The target is ferredoxin from Clostridia.

Target sequence: MGEKKIKVGLLFPPEKADKPVVTNLVKYNLSFNILKAYISPGKTGTMMMELKGQGEDLDRSLAYLEKEGIQVKVYTDSVIHDEEKCINCGACTAVCPSGALVMNKETWELEFDMDACLLCGHCVRACPARAIKSFDDAVL

Starting binder sequence: PPKVYIYVKDSDLTPKQMANFVFQIIELAKLSDPDVEIEIIIDMKDKKDEKEFKKLLDKLLKKQ

Modelled complex:
Amino acid sequence: MGEKKIKVGLLFPPEKADKPVVTNLVKYNLSFNILKAYISPGKTGTMMMELKGQGEDLDRSLAYLEKEGIQVKVYTDSVIHDEEKCINCGACTAVCPSGALVMNKETWELEFDMDACLLCGHCVRACPARAIKSFDDAVL
Amino acid sequence: PPKVYIYVKDSDLTPKQMANFVFQIIELAKLSDPDVEIEIIIDMKDKKDEKEFKKLLDKLLKKQ
């Protein structure tokens, strides 16, 4: 109970891609923020968004989406960091526009703030050791 | 200002379905934050479909 903020990935079947299914989310008394969307081979339409509201409103909205045939995944982490591959170069923190990735100057450990992450993917592309994967690779 | 990236590549969707899907995302984003900036990144191999998609999306956006 109480207000929650979650990040979700939505996969639309072709017959739902051009229907006003997503705009009906305004009925569920939620704040939402669209993070990115794409249309790609093998997948029809994908949208990643942040939802904020009361837990029961969130549950009703996710149930609505699933009832309409939208595949829903709730994320607890948008970036997957492989500490074994990481060379501690700091490139990912330098390209992170929101400050979600920072290097702790005392420990040299990478710190990640999921709530600040914008899902832009700059850190994935910047990492020379390929130690970082975005959730769009891990989602589907 | 917040920025939303919409990536469009070739798919099984028709240009009409693509345009309506992208339009739906734009409308929802603006309802969330009227100041949102939206960048559509198009990387389609079928240039006929790309041209039709752009035409249909432009039509939808002008109705606002």
């Amino acid at each position: 109970m109480g207000e929650k903020k979650i990040k979700v990935g939505l996969l639309f079947p072709p017959e739902k891609a051009d229907k006003p299914v997503v705009t009906n989310l305004v009925k569920y008394n939620l704040s939402f923020n669209i993070l990115k969307a794409y249309i790609s081979p093998g997948k029809t339409g994908t949208m990643m968004m942040e939802l904020k509201g009361q837990g029961e409103d969130l549950d009703r909205s996710l149930a609505y989406l699933e009832k309409e045939g939208i595949q829903v995944k709730v994320y607890t982490d948008s970036v997957i960091h492989d500490e074994e591959k990481c060379i501690n170069c700091g490139a990912c923190t330098a390209v992170c526009p929101s400050g979600a990735l920072v290097m702790n100057k005392e420990t040299w450990e990478l710190e990640f703030d999921m709530d600040a992450c914008l899902l832009c993917g700059h850190c994935v592309r910047a990492c020379p050791a390929r130690a970082i994967k975005s959730f769009d690779d891990a989602v589907l | 200002p917040p920025k939303v990236y919409i990536y469009v590549k070739d798919s099984d969707l028709t240009p009409k379905q693509m345009a309506n899907f992208v339009f739906q995302i734009i409308e929802l984003a603006k309802l969330s934050d009227p100041d949102v900036e939206i960048e559509i990144i198009i990387d389609m191999k079928d240039k006929k479909d790309e041209k039709e998609f752009k035409k249909l999306l432009d039509k939808l956006l002008k109705k606002q």

All structures and binding outcomes described here were computed, not measured.

## Design 1: V4P+K9E

With V4P+K9E, the modelled interface improved, and this design became the parent. In the loop before the binder's first strand, Val4 had rested against target Ile34, whereas proline only grazed Ile34 and Leu35. Beyond that strand, Glu9 kept the lysine's main-chain hydrogen bond to target Ile39 and its contact with Pro41, and also reached Ser40. Proline may have steadied the entry into the strand, but either replacement could account for the gain.

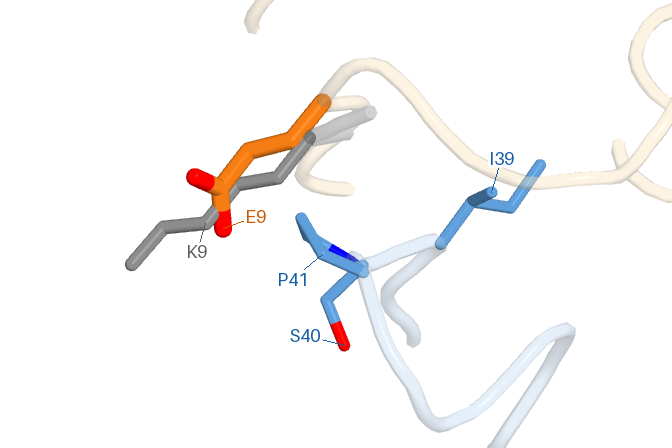
K9E, with the old side chain in gray, the new one in orange and target Ile39, Ser40 and Pro41 in blue. Only one of the repeated predictions is pictured each time, with dashes for its possible hydrogen bonds; the text follows the consensus of the predictions, so the two can differ.

## Design 2: Y5Q+S32D

Y5Q+S32D left predicted affinity essentially unchanged, so the parent stayed. On the binder's strand, Gln5 gave up the tyrosine's packing against target Lys36 but extended the backbone pairing from Ala37 to Leu35. In the binder's first helix, Asp32 met target Phe32 and bonded to its backbone just as serine had.

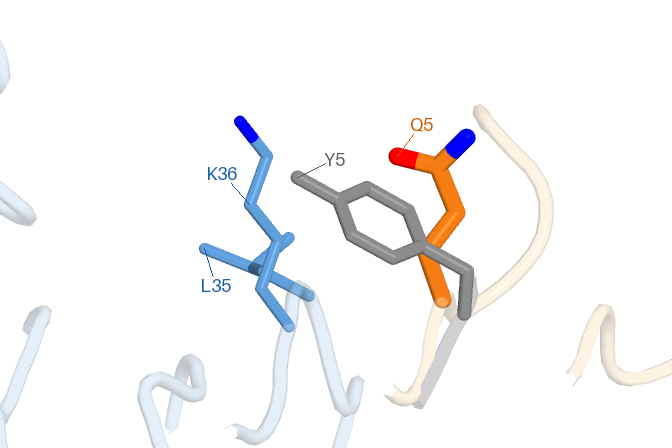
Y5Q beside target Leu35 and Lys36.

## Design 3: P4V+L13M

P4V+L13M ranked worse than the parent and was dropped. Restoring binder Val4 restored packing on target Ile34, while Met13, in the loop before the helix, kept the leucine's contacts with target Pro14, Ala17 and Ile39 but not Thr44. Binder Pro2 also left target Leu118, and binder Tyr5 left target Lys36, suggesting a less favorable seating of the N-terminal segment.

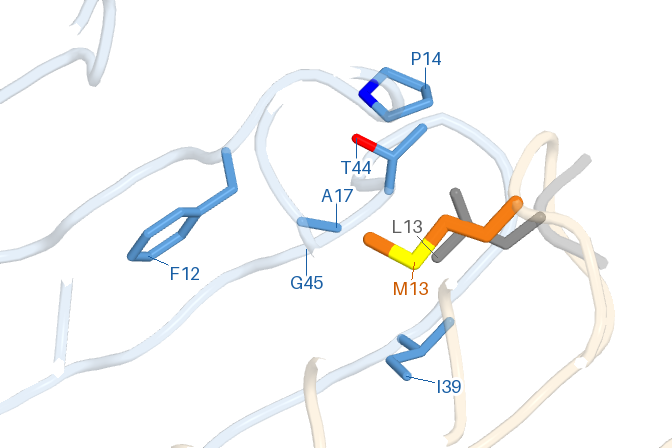
L13M among target Pro14, Ala17, Ile39 and Thr44.

## Design 4: Y5L+S11L

Predicted affinity was far lower for Y5L+S11L, and neither replacement was kept. Binder Tyr5 had lain against target Lys36 and paired with Ala37, while the binder's loop residue Ser11 only skimmed target Ile39 and Ser40. The new binder could not be placed reliably, so there were no contacts to explain the loss.

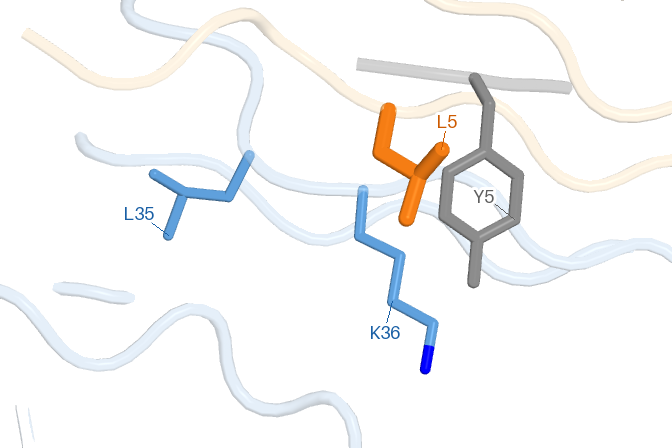
Y5L with target Leu35 and Lys36.

## Design 5: P1S+L13M

P1S+L13M was predicted to bind more tightly and became the parent. Neither proline nor serine at binder position 1 had a stable partner, and Met13 covered the same target residues as leucine: Pro14, Ala17, Ile39 and Thr44. Along the binder's helix, Gln24 gained a hydrogen bond to the backbone of target Ala17, and binder Ile25 and Ala29 met target Ile34. Since L13M was compatible with a gain here, losing Pro4 is the likelier cause of the decline in design 3.

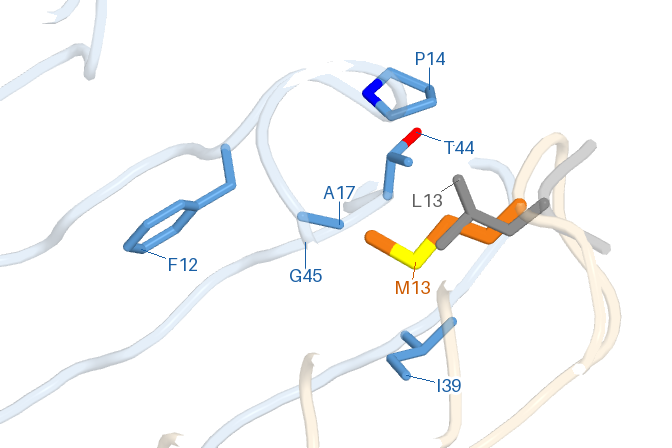
L13M and the surrounding target residues Pro14, Ala17, Ile39 and Thr44.

## Design 6: P4S+Y7L

The modelled interface deteriorated sharply with P4S+Y7L, which was discarded. Binder Ser4 engaged target Ile34 more closely than proline had, even bonding to its backbone. Binder Leu7 retained the tyrosine's strand pairing with target Ala37 and Ile39 and its packing against Tyr38. These local contacts do not explain the drop, although binder Pro2 did come away from target Pro97 and Leu118.

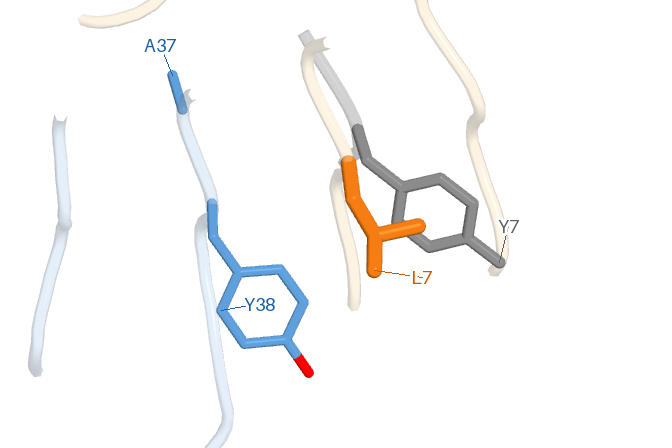
Y7L next to target Ala37 and Tyr38.

## Design 7: Y5W+Q24K

Y5W+Q24K was predicted to bind more weakly, and the parent stood. Binder Trp5 stayed paired with target Ala37 and lay against Lys36 and Tyr38, but lacked the tyrosine's hydrogen bond to Tyr38. Binder Gln24 had bonded to the target backbone at Ala17, Lys19 and Val22; lysine merely touched Lys19. An amide both donates and accepts hydrogen bonds, so it plausibly suits this exposed backbone better than lysine, which only donates.

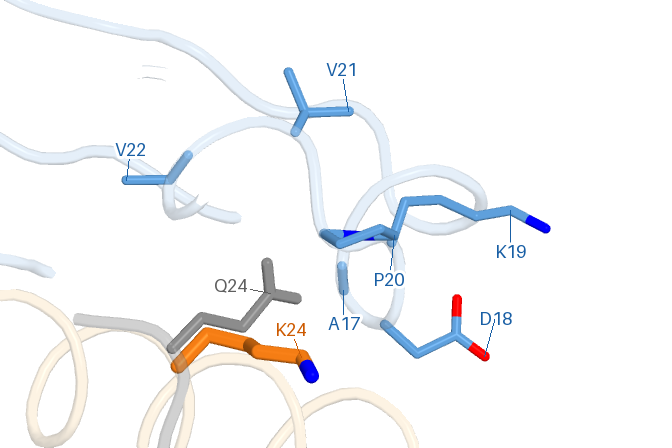
Q24K facing the target segment from Ala17 to Val22.

## Design 8: N20S+L31I

N20S+L31I ranked better, and both helix replacements passed into the new parent. Binder Ser20 kept the asparagine's contact with target Asp18 and added a hydrogen bond to the backbone of Ala17. Binder Ile31 sat against target Val26 as leucine had, and binder Leu28 regained target Leu25. The short hydroxyl side chain may fit especially well beside the target backbone, though its effect was not isolated.

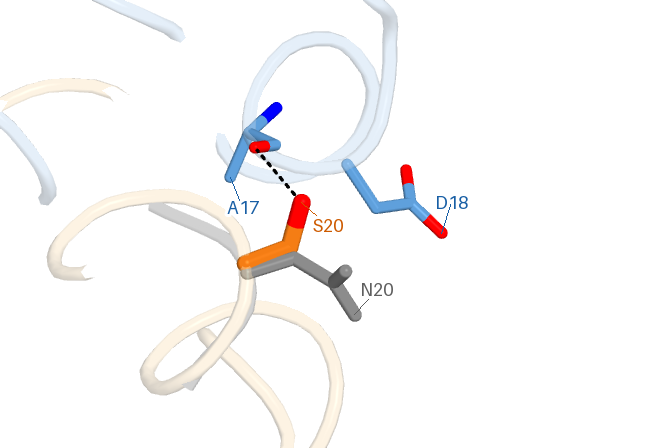
N20S beside target Ala17 and Asp18.

## Design 9: S20E+I25M

With S20E+I25M, predicted affinity was much lower, and the parent was retained. Binder Glu20 lost the serine's bond to target Ala17 and remained against Asp18, where like charges probably repelled. In the middle of the binder's helix, Met25 kept the isoleucine's contacts with target Ile34 and Met47 and added Lys36 and Ala37, but this broader packing did not rescue the pair.

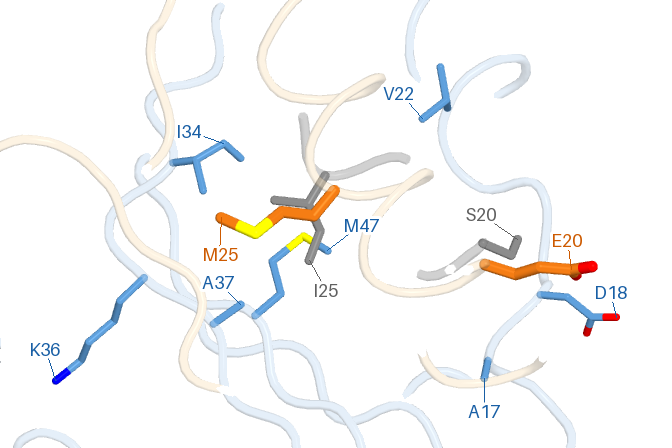
S20E+I25M with target Ala17, Asp18, Ile34, Lys36, Ala37 and Met47.

## Design 10: M18W+Q24M

M18W+Q24M ranked far worse and was set aside. Early in the binder's helix, Trp18 leaned on target Ile39 as methionine had. Binder Met24 touched target Phe12 and Val22, but could not reproduce the glutamine's hydrogen bonds to the backbone of Ala17, Lys19, Val22 and Thr23. Binder Ser20 lost its bond to target Ala17 too. New hydrophobic contacts apparently could not make up for this polar network, although the bulk of tryptophan may also have mattered.

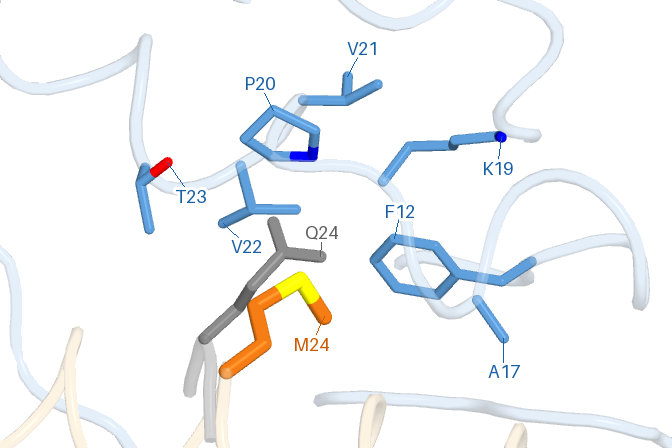
Q24M near target Phe12, Ala17, Lys19, Val22 and Thr23.

## Design 11: Y7L+M13Y

Y7L+M13Y ranked about level with the parent and was not adopted. Binder Leu7 again preserved the strand contacts. Binder Tyr13 kept the methionine's partners, reached target Thr44 and Gly45, and bonded to the backbone of Phe12 and Gly45. Either both replacements were nearly neutral or their effects cancelled. Leucine being tolerated here casts more suspicion on P4S in design 6.

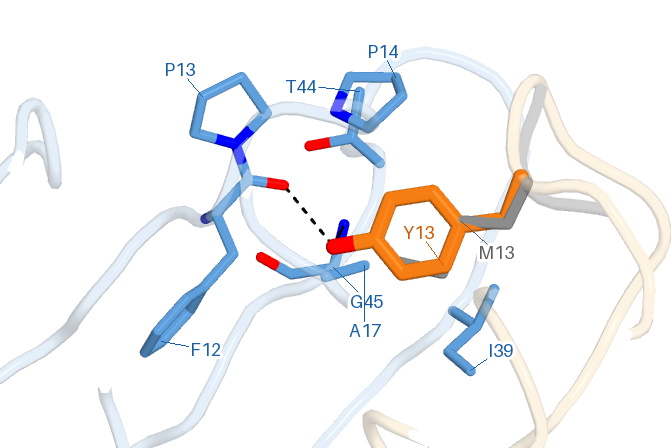
M13Y among target Phe12, Pro14, Ala17, Ile39, Thr44 and Gly45.

## Design 12: M18F+F21H

M18F+F21H was predicted to bind far more weakly and went no further. In the parent's helix, Met18 touched target Ile39, and binder Phe21 occupied a hydrophobic patch formed by target Phe12, Ala17, Ile39 and Gly45. The variant had no trustworthy bound arrangement, so a mismatch between polar histidine and that patch is only a conjecture.

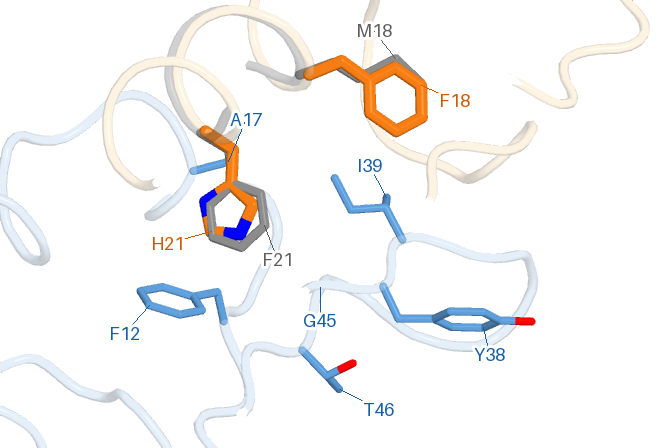
M18F+F21H with target Phe12, Ala17, Ile39 and Gly45.

## Design 13: P4D+S20E

P4D+S20E made the modelled interface deteriorate greatly, leaving the parent in place. Binder Asp4, like proline, made only glancing contact, now with target Asn33 and Ile34. Binder Pro2 lost target Leu118, and binder Tyr5 lost both target Lys36 and its hydrogen bond to Tyr38. Binder Glu20 again sat by target Asp18 without the bond to Ala17. A second large loss with S20E supported the idea of repulsion, but removing Pro4 could also have contributed.

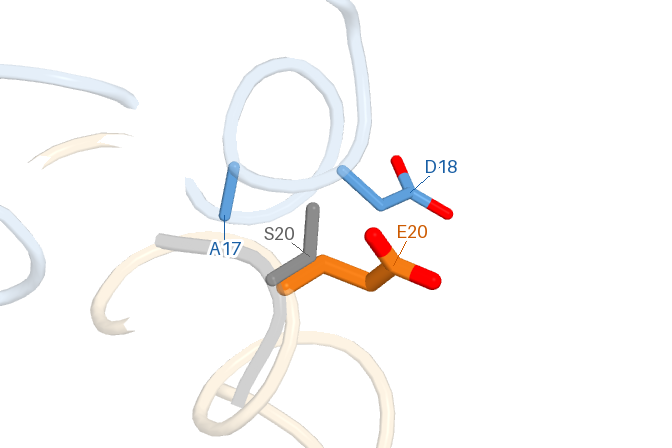
S20E next to target Ala17 and Asp18.

## Design 14: Y7Q+Q24P

Predicted affinity was lower with Y7Q+Q24P, which was not carried forward. Binder Gln7 kept the strand pairing and the contact with target Tyr38. Binder Pro24 still touched target Val22, but the glutamine's hydrogen bonds vanished, as did the bond from binder Ser20 to target Ala17. Those losses seem the likelier cause, and proline may also have strained the helix.

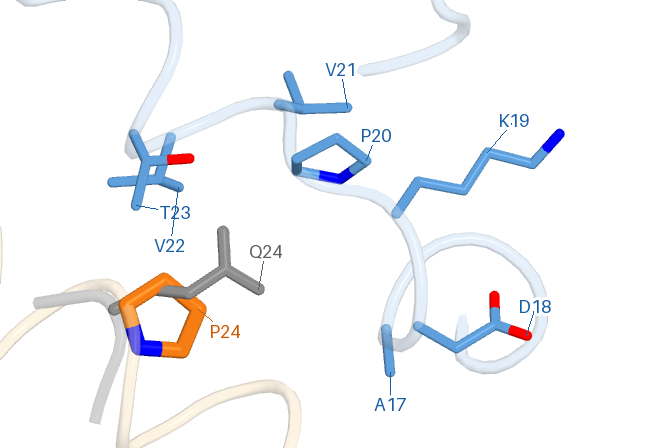
Q24P opposite the target segment from Ala17 to Thr23.

## Design 15: Q17H+F21Q

Q17H+F21Q ranked much worse, so the parent remained. Near the start of the binder's helix, His17 kept target Asp18 but lost the glutamine's contact with Ala17 and its bond to the backbone of Pro14. Binder Gln21 scarcely reached the patch that phenylalanine had covered. Together with design 12, this suggests that the patch prefers a large nonpolar side chain.

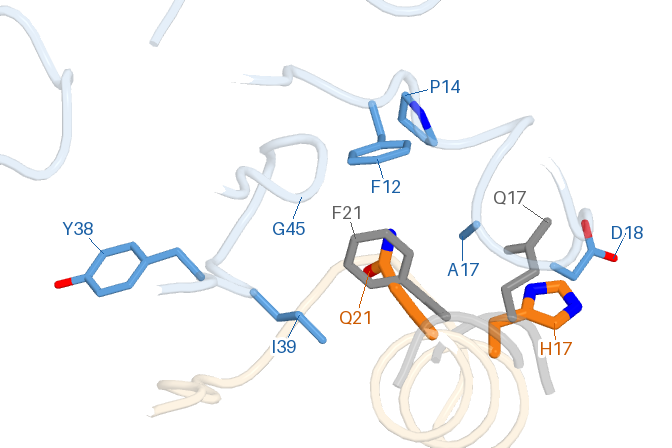
Q17H+F21Q with target Phe12, Pro14, Ala17, Asp18, Ile39 and Gly45.

## Design 16: Y7E+Q17H

The modelled interface deteriorated with Y7E+Q17H, and the pair was dropped. Binder Glu7 held the tyrosine's contacts with target Ala37, Tyr38 and Ile39. Binder His17 formed a hydrogen bond to target Asp18 in place of the glutamine's bond to the Pro14 backbone. That exchange may have been unfavorable, or glutamate may make a poorer neighbor for the ring of target Tyr38.

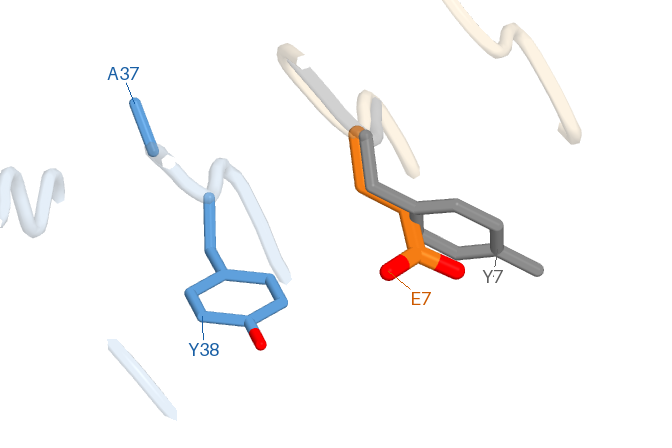
Y7E beside target Ala37 and Tyr38.

## Design 17: Y7M+M18W

Y7M+M18W was predicted to bind more weakly than the parent and was not kept. Binder Met7 maintained the strand pairing and the contact with target Tyr38, and binder Trp18 still met target Ile39. Nearby, however, binder Glu9 slipped off target Pro41 and binder Met13 off target Ile39. The large indole may have crowded its neighbors, though Y7M cannot be excluded.

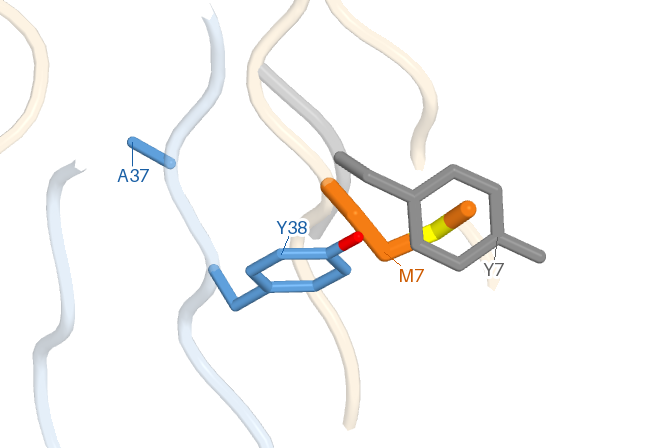
Y7M alongside target Ala37 and Tyr38.

## What the predictions favor

The best design overall was design 8, which carried P1S+V4P+K9E+L13M+N20S+L31I. It ranked far better than the starting binder, and its interface was predicted with confidence.

Final binder sequence: SPKPYIYVEDSDMTPKQMASFVFQIIELAKISDPDVEIEIIIDMKDKKDEKEFKKLLDKLLKKQ

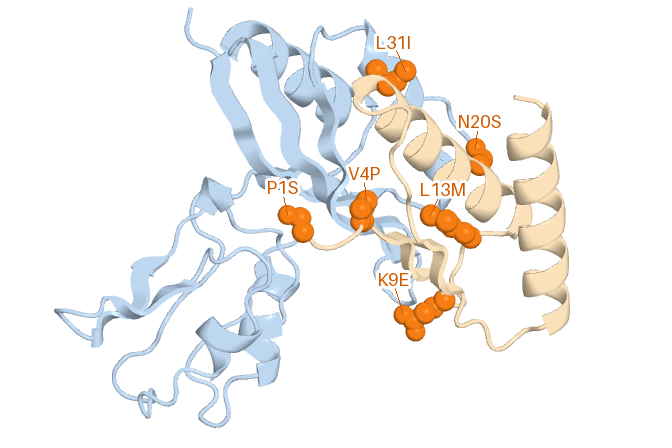
The final complex, with the target in pale blue, the binder in pale orange and side chains that differ from the start as orange spheres.

The predictions favor a binder that pairs a strand with the target's strand and lays a helix alongside it. Because replacements came in pairs, the preferences at single positions remain inferences. Binder Tyr5, Tyr7 and Glu9 bond through their main chain to target Ala37 and Ile39. This pairing survived many side-chain changes, yet no design that replaced either tyrosine ranked better. Proline is favored at binder position 4, perhaps for its rigidity, since it makes little contact.

The helix is best served by a large nonpolar ring, Phe21, over target Phe12, Ala17, Ile39 and Gly45. Binder Met13 in the preceding loop and Met18, Ile25, Leu28 and Ile31 in the helix extend the hydrophobic face. Where the target exposes its backbone between Pro14 and Thr23, neutral hydrogen-bonding side chains are favored, namely binder Gln17, Ser20 and especially Gln24.

In the binder, the predictions argue against glutamate at position 20 beside target Asp18, polar residues at 21, tryptophan at 18, and the loss of Pro4 or the Gln24 amide. Extra packing was no reliable sign of higher predicted affinity, particularly when hydrogen bonds to the target backbone were lost along the way.